Engineer: The target is FAD assembly factor SdhE: MLGGGPARPDMNESHQSDPLRRARLRWRARRGLLENDLIFERFFSRYEHDLSDADVGALTRLLELSDNDLMDLLLARKEPEGELADPDVIRVLELLRNA

The starting minibinder is: SEEFRRQLRELARDYSPYSRDGAALVMMVRSPGGITMRVEAEERGEKVILRSIFEARGRVDYLELTYESGEDALRQLRYLKRAQ

Predicted structure:
């Protein structure tokens, strides 16, 4: 049986050094809510090869939200609060909103 | 759960020679960039793990997502197959 857990980003490895990591992130973003998925497809088409590790960490935190909470943020129906009120998250969210 | 297994067998039909004990191979995608991706489904009680396995040039990475029911996992699998 395959061992190992869910995606375990290694904070010390560069996202851009490994196309498998890029593919994994893009795959994770396909959540089955079409509006969100279209936004992420445009975002990755434009920025996939320019994302820093900090950008990826911020994206990962956003992808942990429910589809509806993420949609509200993407459509600017609400703003990041609490632990999401973080400069990296805010910056990445603006890129998503303008994609 | 019996409907889940029936639908899972349909999704896995073309991949049955590649399935492993305890996990059914239900999707395989090859990209032009030389990355292959496989999705395996494995029951754990009432929950289902979808394991996406990414491979290129002898390197392997993976992503496991746990779904609370077979229905949830099947809905995601059908969506992913149509999006290909």
């Amino acid at each position: 049986m395959l061992g190992g857990g869910p995606a375990r980003p290694d904070m010390n490895e560069s996202h851009q050094s490994d196309p498998l990591r890029r593919a994994r992130l893009r795959w994770r973003a396909r959540r089955g809510l079409l509006e969100n998925d279209l936004i992420f497809e445009r975002f990755f088409s434009r920025y996939e090869h320019d994302l820093s590790d900090a950008d990826v960490g911020a994206l990962t935190r956003l992808l942990e939200l429910s589809d509806n909470d993420l949609m509200d943020l993407l459509l600017a129906r609400k703003e990041p609060e609490g632990e999401l009120a973080d400069p990296d998250v805010i910056r990445v969210l603006e890129l998503l909103r303008n994609a | 759960s019996e409907e889940f297994r029936r639908q899972l067998r349909e999704l896995a039909r073309d991949y049955s020679p590649y399935s492993r004990d305890g996990a059914a191979l239900v999707m395989m995608v090859r990209s032009p960039g030389g990355i292959t991706m496989r999705v395996e489904a494995e029951e754990r009680g009432e929950k289902v793990i979808l394991r996406s396995i990414f491979e290129a040039r002898g390197r392997v990475d993976y992503l496991e997502l746990t779904y609370e029911s077979g229905e949830d996992a099947l809905r995601q699998l059908r969506y992913l197959k149509r999006a290909q």

Analyst: All structures and binding outcomes here are computational estimates, not measurements.

Engineer: What does Gly22→Ser + Gln84→Tyr do to the binder?

Analyst: Neither loop residue has a steady target contact. The pair is predicted to weaken binding, and no reliable bound arrangement emerges, so contacts cannot explain why.

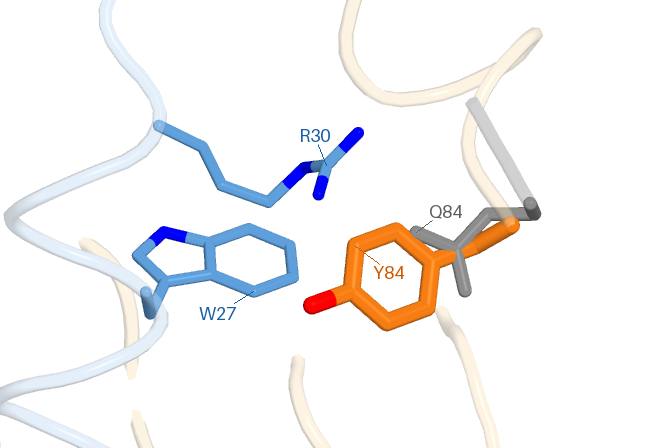
Gln84→Tyr with target Trp27 and Arg30; close-ups show the old side chain gray, the new one orange and target residues blue. In every panel, a dashed line is a polar contact in that particular model; the discussion ignores those that don't recur across predictions.

Engineer: What about Val39→Trp?

Analyst: Val39, on strand 2, grazes target Trp27. The modelled interaction gets much weaker, with no dependable placement. Tryptophan may be too bulky here.

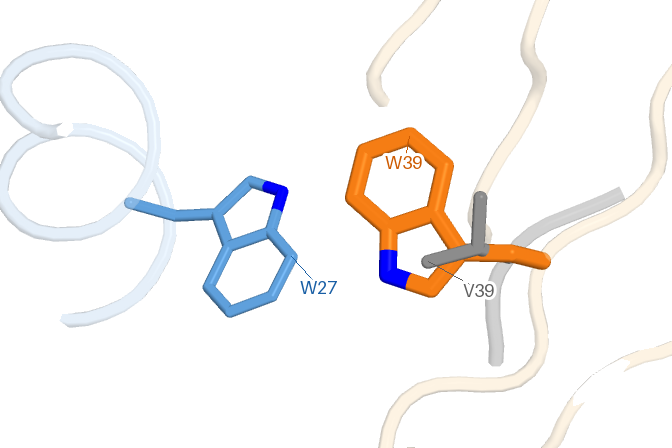
Val39→Trp laid onto the earlier pose, with target Trp27.

Engineer: And Leu65→Gln + Ala83→Phe?

Analyst: Leu65, on strand 4, has no steady partner, while Ala83, on helix 2, brushes target Arg30. This candidate is predicted to strengthen binding and becomes the baseline. Gln65 lightly touches target Arg28, and Phe83 target Arg30. An amide and an aromatic ring can both suit arginine, but neither substitution can be credited separately.

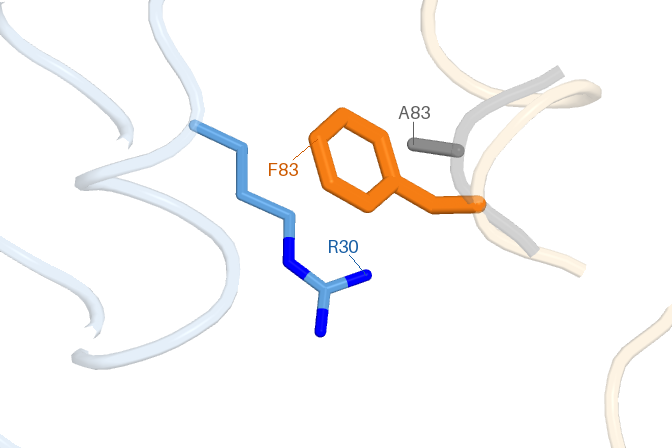
Ala83→Phe with target Arg30.

Engineer: How does Tyr62→Val fare?

Analyst: Tyr62, on strand 4, lies against target Gly4, Gly5 and Pro6. It hydrogen-bonds to the Gly5 backbone and, through its own backbone, to target Arg24. Predicted binding hardly changes, so the baseline stays. Valine only grazes Arg24, suggesting the tyrosine's contacts add little.

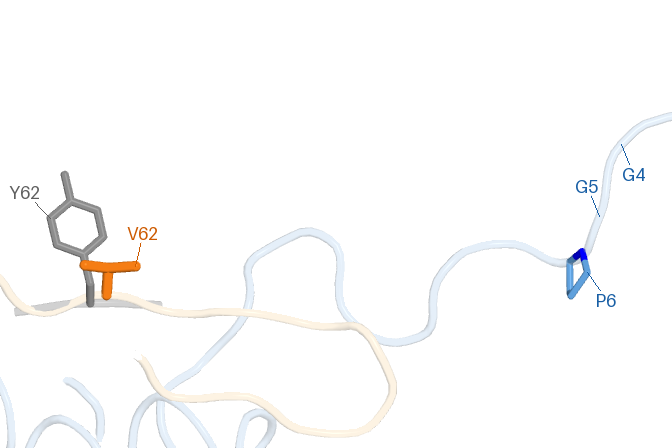
Tyr62→Val with target Gly4, Gly5 and Pro6.

Engineer: What happens with Val39→Arg?

Analyst: This replaces the valine at the edge of target Trp27. Predicted binding weakens sharply, and the binder cannot be placed reliably. Since tryptophan also fares badly, the position probably needs a compact side chain.

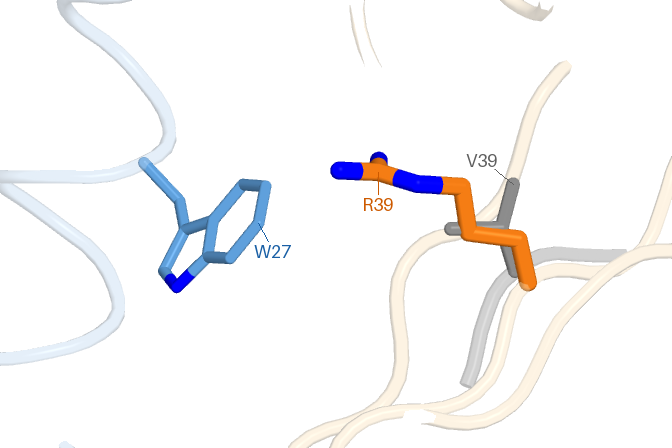
Val39→Arg with target Trp27.

Engineer: What about Ile35→Thr + Leu80→Gly?

Analyst: Ile35, on strand 2, rests against target Pro19 and Leu20; Leu80, on helix 2, against target Trp27 and Arg30. The modelled interaction gets far weaker, leaving no credible complex. Both substitutions remove hydrophobic surface, and glycine may also loosen the helix.

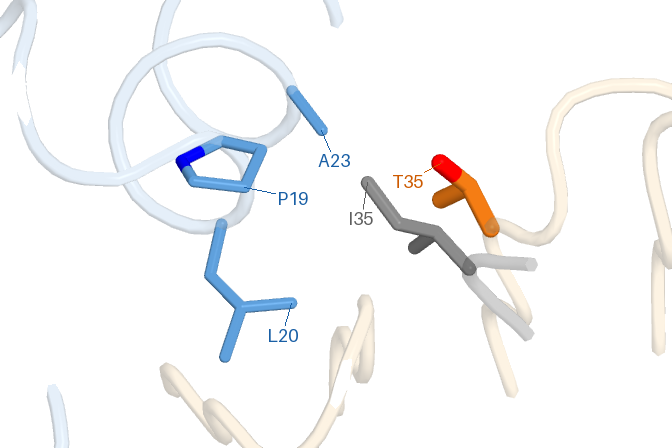
Ile35→Thr laid onto the earlier pose, with target Pro19, Leu20 and Ala23.

Engineer: And Tyr62→Thr?

Analyst: Tyr62 meets target Gly4 through Pro6, plus Arg24. Modelled binding is about level, and the baseline stands. Threonine keeps the backbone hydrogen bond to Arg24, while binder Arg59 leaves target Leu20. Again the ring looks dispensable.

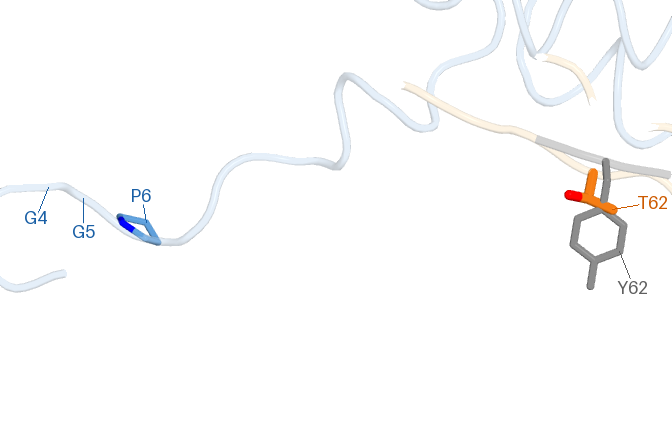
Tyr62→Thr with target Gly4, Gly5 and Pro6.

Engineer: What does Glu55→Ile do?

Analyst: Glu55, on strand 3, just reaches target Leu20. Predicted binding is essentially unchanged, so glutamate stays. Isoleucine also merely skims Leu20, probably burying little extra surface. Binder Tyr62 loses its packing against target Gly4 and Gly5.

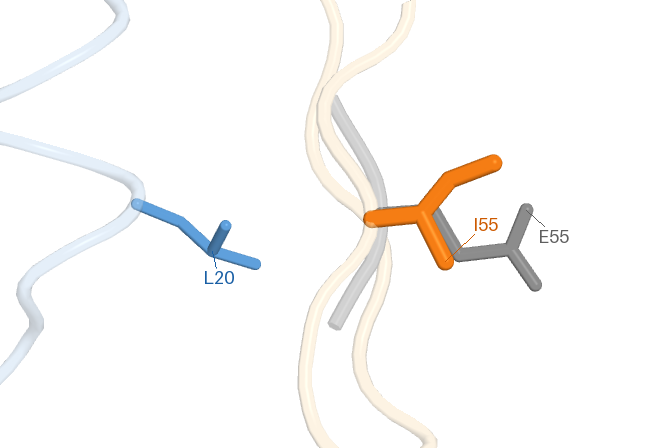
Glu55→Ile with target Leu20.

Engineer: How about Asp61→Asn + Leu80→Lys?

Analyst: Asp61, on strand 4, contacts target Leu20 and forms a salt bridge with target Arg24. Leu80 sits against target Trp27 and Arg30. The pair is predicted to weaken binding greatly, with no trustworthy placement. A lysine beside positive Arg30 could be costly, but the charge at 61 disappears too, so the cause is unresolved.

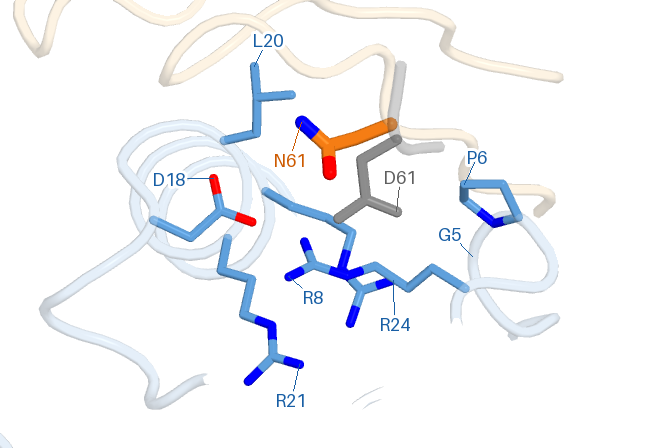
Asp61→Asn laid onto the earlier pose, with target residues including Leu20, Arg21 and Arg24.

Engineer: And Ser31→Leu?

Analyst: Ser31, on strand 1, makes no consistent target contact. The modelled interaction gets stronger, and Leu31 joins the baseline. It brushes target Ala23, while binder Tyr62 stops packing against target Gly4 and Gly5. Leucine may extend the hydrophobic face, though so light a contact is only a partial explanation.

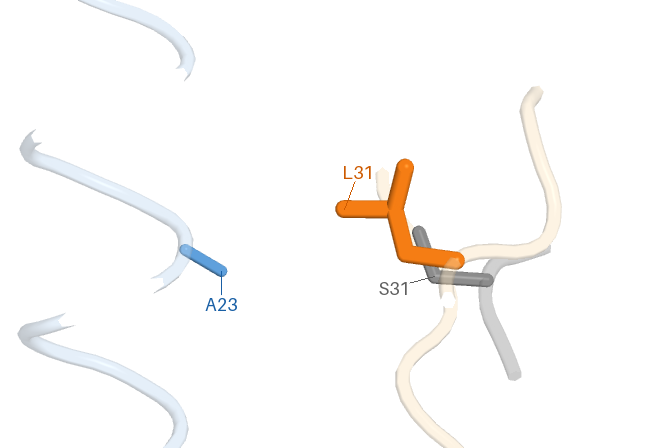
Ser31→Leu with target Ala23.

Engineer: What comes of Asp14→Phe + Met37→His?

Analyst: Asp14 is a loop residue without a steady partner; Met37, on strand 2, leans on target Trp27. Predicted binding weakens, so neither is kept. Phe14 finds no partner and His37 still meets Trp27. Binder Tyr62 gains a backbone bond to target Arg24, and Phe83 reaches target Leu34. Polar histidine may suit the indole less well, or Phe14 may disturb its loop.

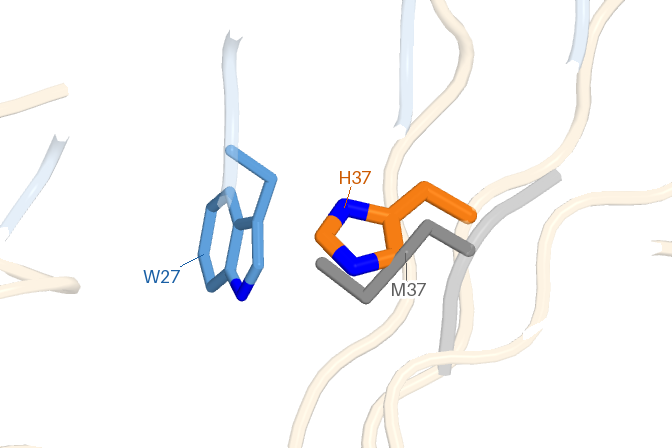
Met37→His with target Trp27.

Engineer: What about Phe54→Tyr + Gln76→Tyr?

Analyst: Phe54, on strand 3, nestles against target Ala23, Arg24 and Trp27. Gln76, on helix 2, hydrogen-bonds to the backbone of target Arg30. The modelled interaction gets much weaker, and no reliable complex forms. A buried hydroxyl at 54 or a bulky ring at 76 could be responsible.

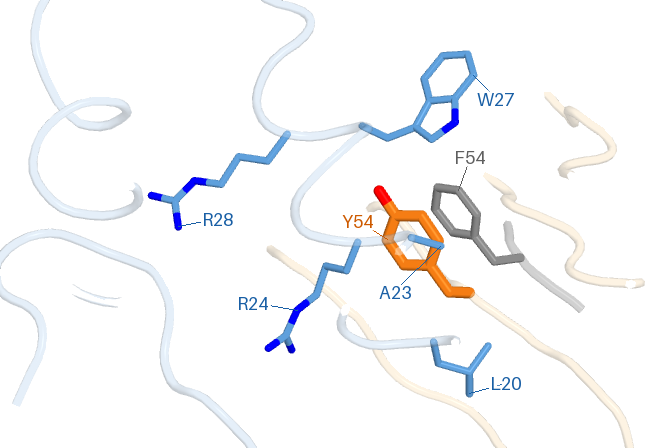
Phe54→Tyr with target Leu20, Ala23, Arg24, Trp27 and Arg28.

Engineer: And Asp61→Pro + Phe83→His?

Analyst: Asp61 touches target Leu20 and pairs with Arg24, while Phe83 now rests on target Arg30. A large weakening of binding is predicted. Pro61 keeps only Leu20, and His83 makes a backbone hydrogen bond to Arg30. Proline may distort the strand, though losing the phenylalanine could also matter.

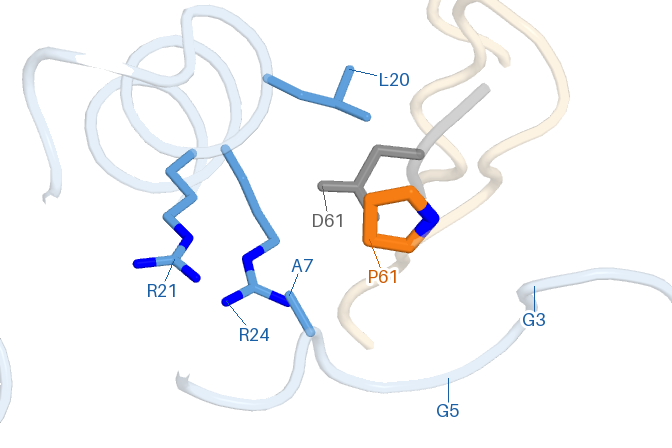
Asp61→Pro with target residues including Leu20, Arg21 and Arg24.

Engineer: How does Asp61→Glu compare?

Analyst: Asp61 has those same contacts with target Leu20 and Arg24. Predicted binding holds steady, and the baseline is retained. Glutamate keeps both and adds a salt bridge to target Arg21, while binder Tyr62 gains its backbone bond to Arg24. Glu61 also approaches target Asp18, whose like charge may cancel the gain.

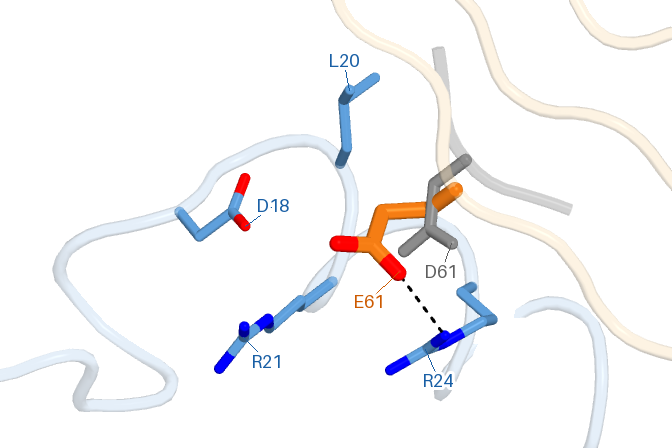
Asp61→Glu with target Asp18, Leu20, Arg21 and Arg24.

Engineer: What does Phe54→Tyr + Gln76→Val give?

Analyst: Phe54 covers target Ala23, Arg24 and Trp27, and Gln76 bonds to the target's Arg30 backbone. The modelled interaction gets far weaker. Tyr54 keeps its neighbours, but Val76 trades the bond for contact with target Arg31. Binder Met27 and Ser52 lose target Trp27, although binder Leu31, Arg75 and Tyr79 gain target Trp27, Arg31 and Arg30, respectively. The rearrangement apparently fails to repay the lost contacts; either substitution could drive it.

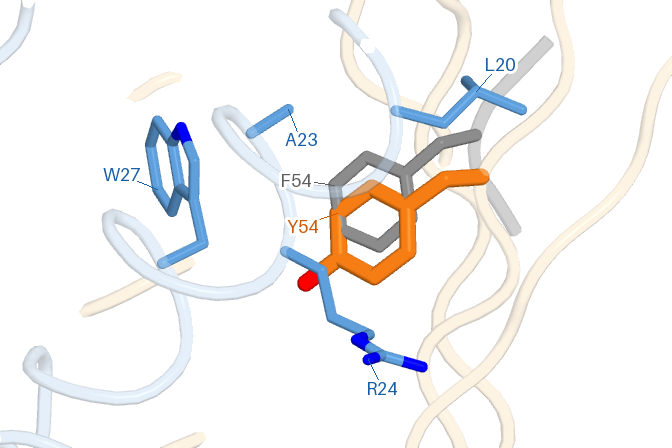
Phe54→Tyr with target Leu20, Ala23, Arg24 and Trp27.

Engineer: And Phe54→Leu + Asp61→Ala?

Analyst: Both original residues contact target Arg24, with Phe54 also on Ala23 and Trp27, and Asp61 on Leu20. This candidate is predicted to weaken binding. Leu54 misses Trp27, and Ala61 retains only Leu20. Binder Arg59 leaves Leu20, while Tyr62 gains its backbone bond to Arg24. Thinner packing along the target helix is a plausible cause.

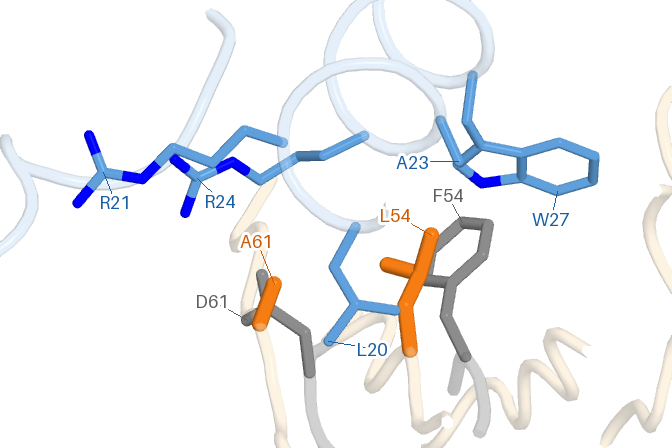
Phe54→Leu + Asp61→Ala with target Leu20, Arg21, Ala23, Arg24 and Trp27.

Engineer: What about Asp61→Glu + Gln76→Glu?

Analyst: Asp61 pairs with target Arg24, and Gln76 bonds to the target's Arg30 backbone. The modelled interaction gets weaker. Glu61 behaves as before, but Glu76 only skims target Arg30, Arg31 and Gly32. Because Asp61→Glu alone is neutral, position 76 is the likely cause: glutamate cannot donate a hydrogen bond to a backbone carbonyl as glutamine can.

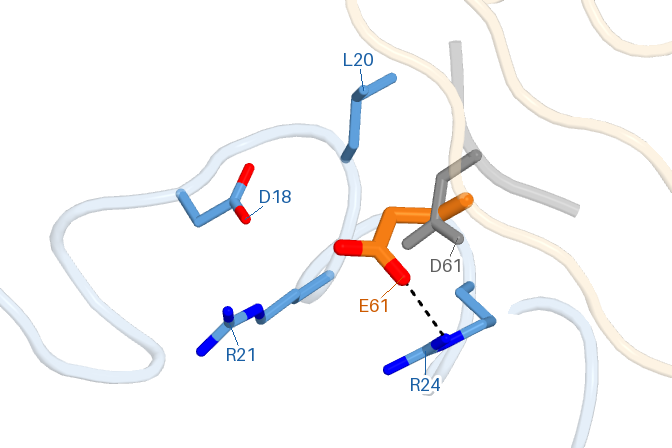
Asp61→Glu with target Asp18, Leu20, Arg21 and Arg24.

Engineer: How does Phe54→Val + Phe83→Gln fare?

Analyst: Phe54 lies against target Ala23, Arg24 and Trp27, and Phe83 against target Arg30. Predicted binding weakens severely, with no dependable bound arrangement. Removing both rings probably costs packing, though their shares cannot be separated.

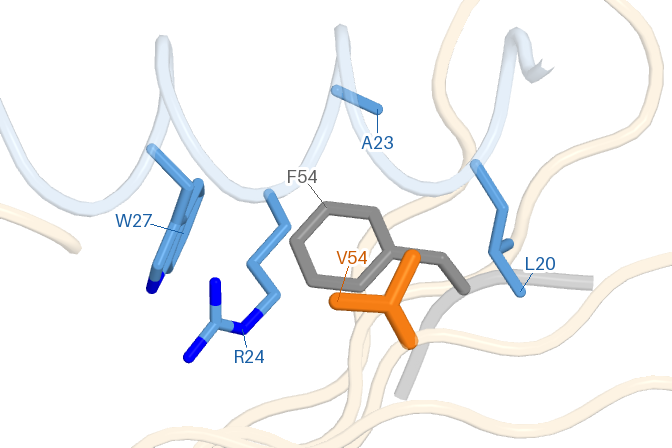
Phe54→Val with target Leu20, Ala23, Arg24 and Trp27.

Engineer: And Ser52→Trp + Asp61→Ala?

Analyst: Ser52, on strand 3, hydrogen-bonds to target Trp27; Asp61 touches target Leu20 and pairs with Arg24. The pair is predicted to strengthen binding and enters the baseline. Trp52 only grazes Trp27, and Ala61 contacts Leu20 and Arg24 without a salt bridge. Binder Leu31 now settles against Trp27, and Tyr62 gains its backbone bond to Arg24. Better packing may outweigh the lost polar bonds, but neither substitution is isolated.

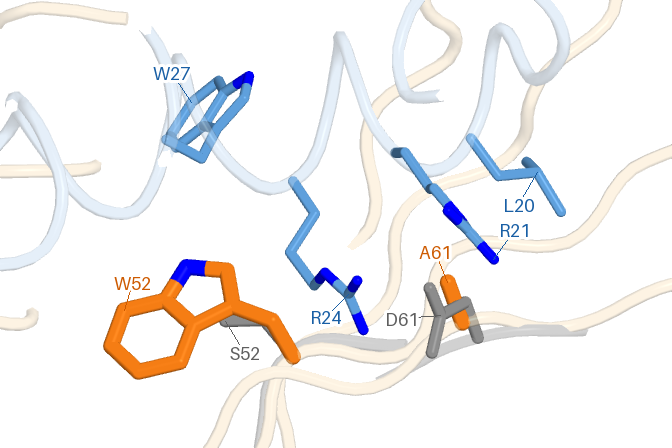
Ser52→Trp + Asp61→Ala with target Leu20, Arg21, Arg24 and Trp27.

Engineer: Which candidate is best overall?

Analyst: That one, carrying Ser31→Leu + Ser52→Trp + Asp61→Ala + Leu65→Gln + Ala83→Phe. Its predicted binding is far stronger than the start's, and its interface is confidently modelled.

Its sequence is: SEEFRRQLRELARDYSPYSRDGAALVMMVRLPGGITMRVEAEERGEKVILRWIFEARGRVAYLEQTYESGEDALRQLRYLKRFQ

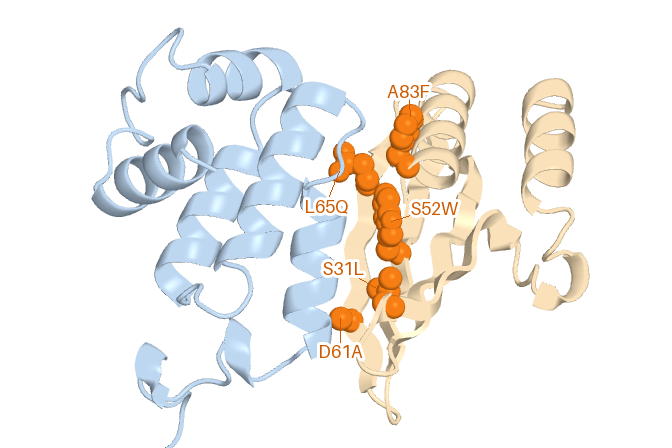
The final complex, with the target pale blue, the binder pale orange and side chains that differ from the start as orange spheres.

Engineer: What does this target want from a binder?

Analyst: The predictions favor a hydrophobic face along the target helix bearing Trp27. Binder Met27, Leu31, Met37, Phe54 and Leu80 surround that tryptophan, Ile35 covers target Pro19 and Leu20, and Leu63 lies against target Arg24 and Arg28.

Polar contacts flank this patch. Binder Gln76 bonds to the target's Arg30 backbone, Tyr79 to target Asp37, and Arg59 pairs with target Asp18. Position 76 appears to need a hydrogen-bond donor of glutamine's size. The side chain at binder position 62 is tolerant, and the salt bridge at 61 is dispensable, at least alongside Trp52.

The predictions also favor keeping the binder's Val39 compact and its Phe54 unchanged. Changes at 54, polar residues at 35 or 37, glycine or lysine at 80, and proline at 61 all look best avoided, though that evidence comes only from paired substitutions.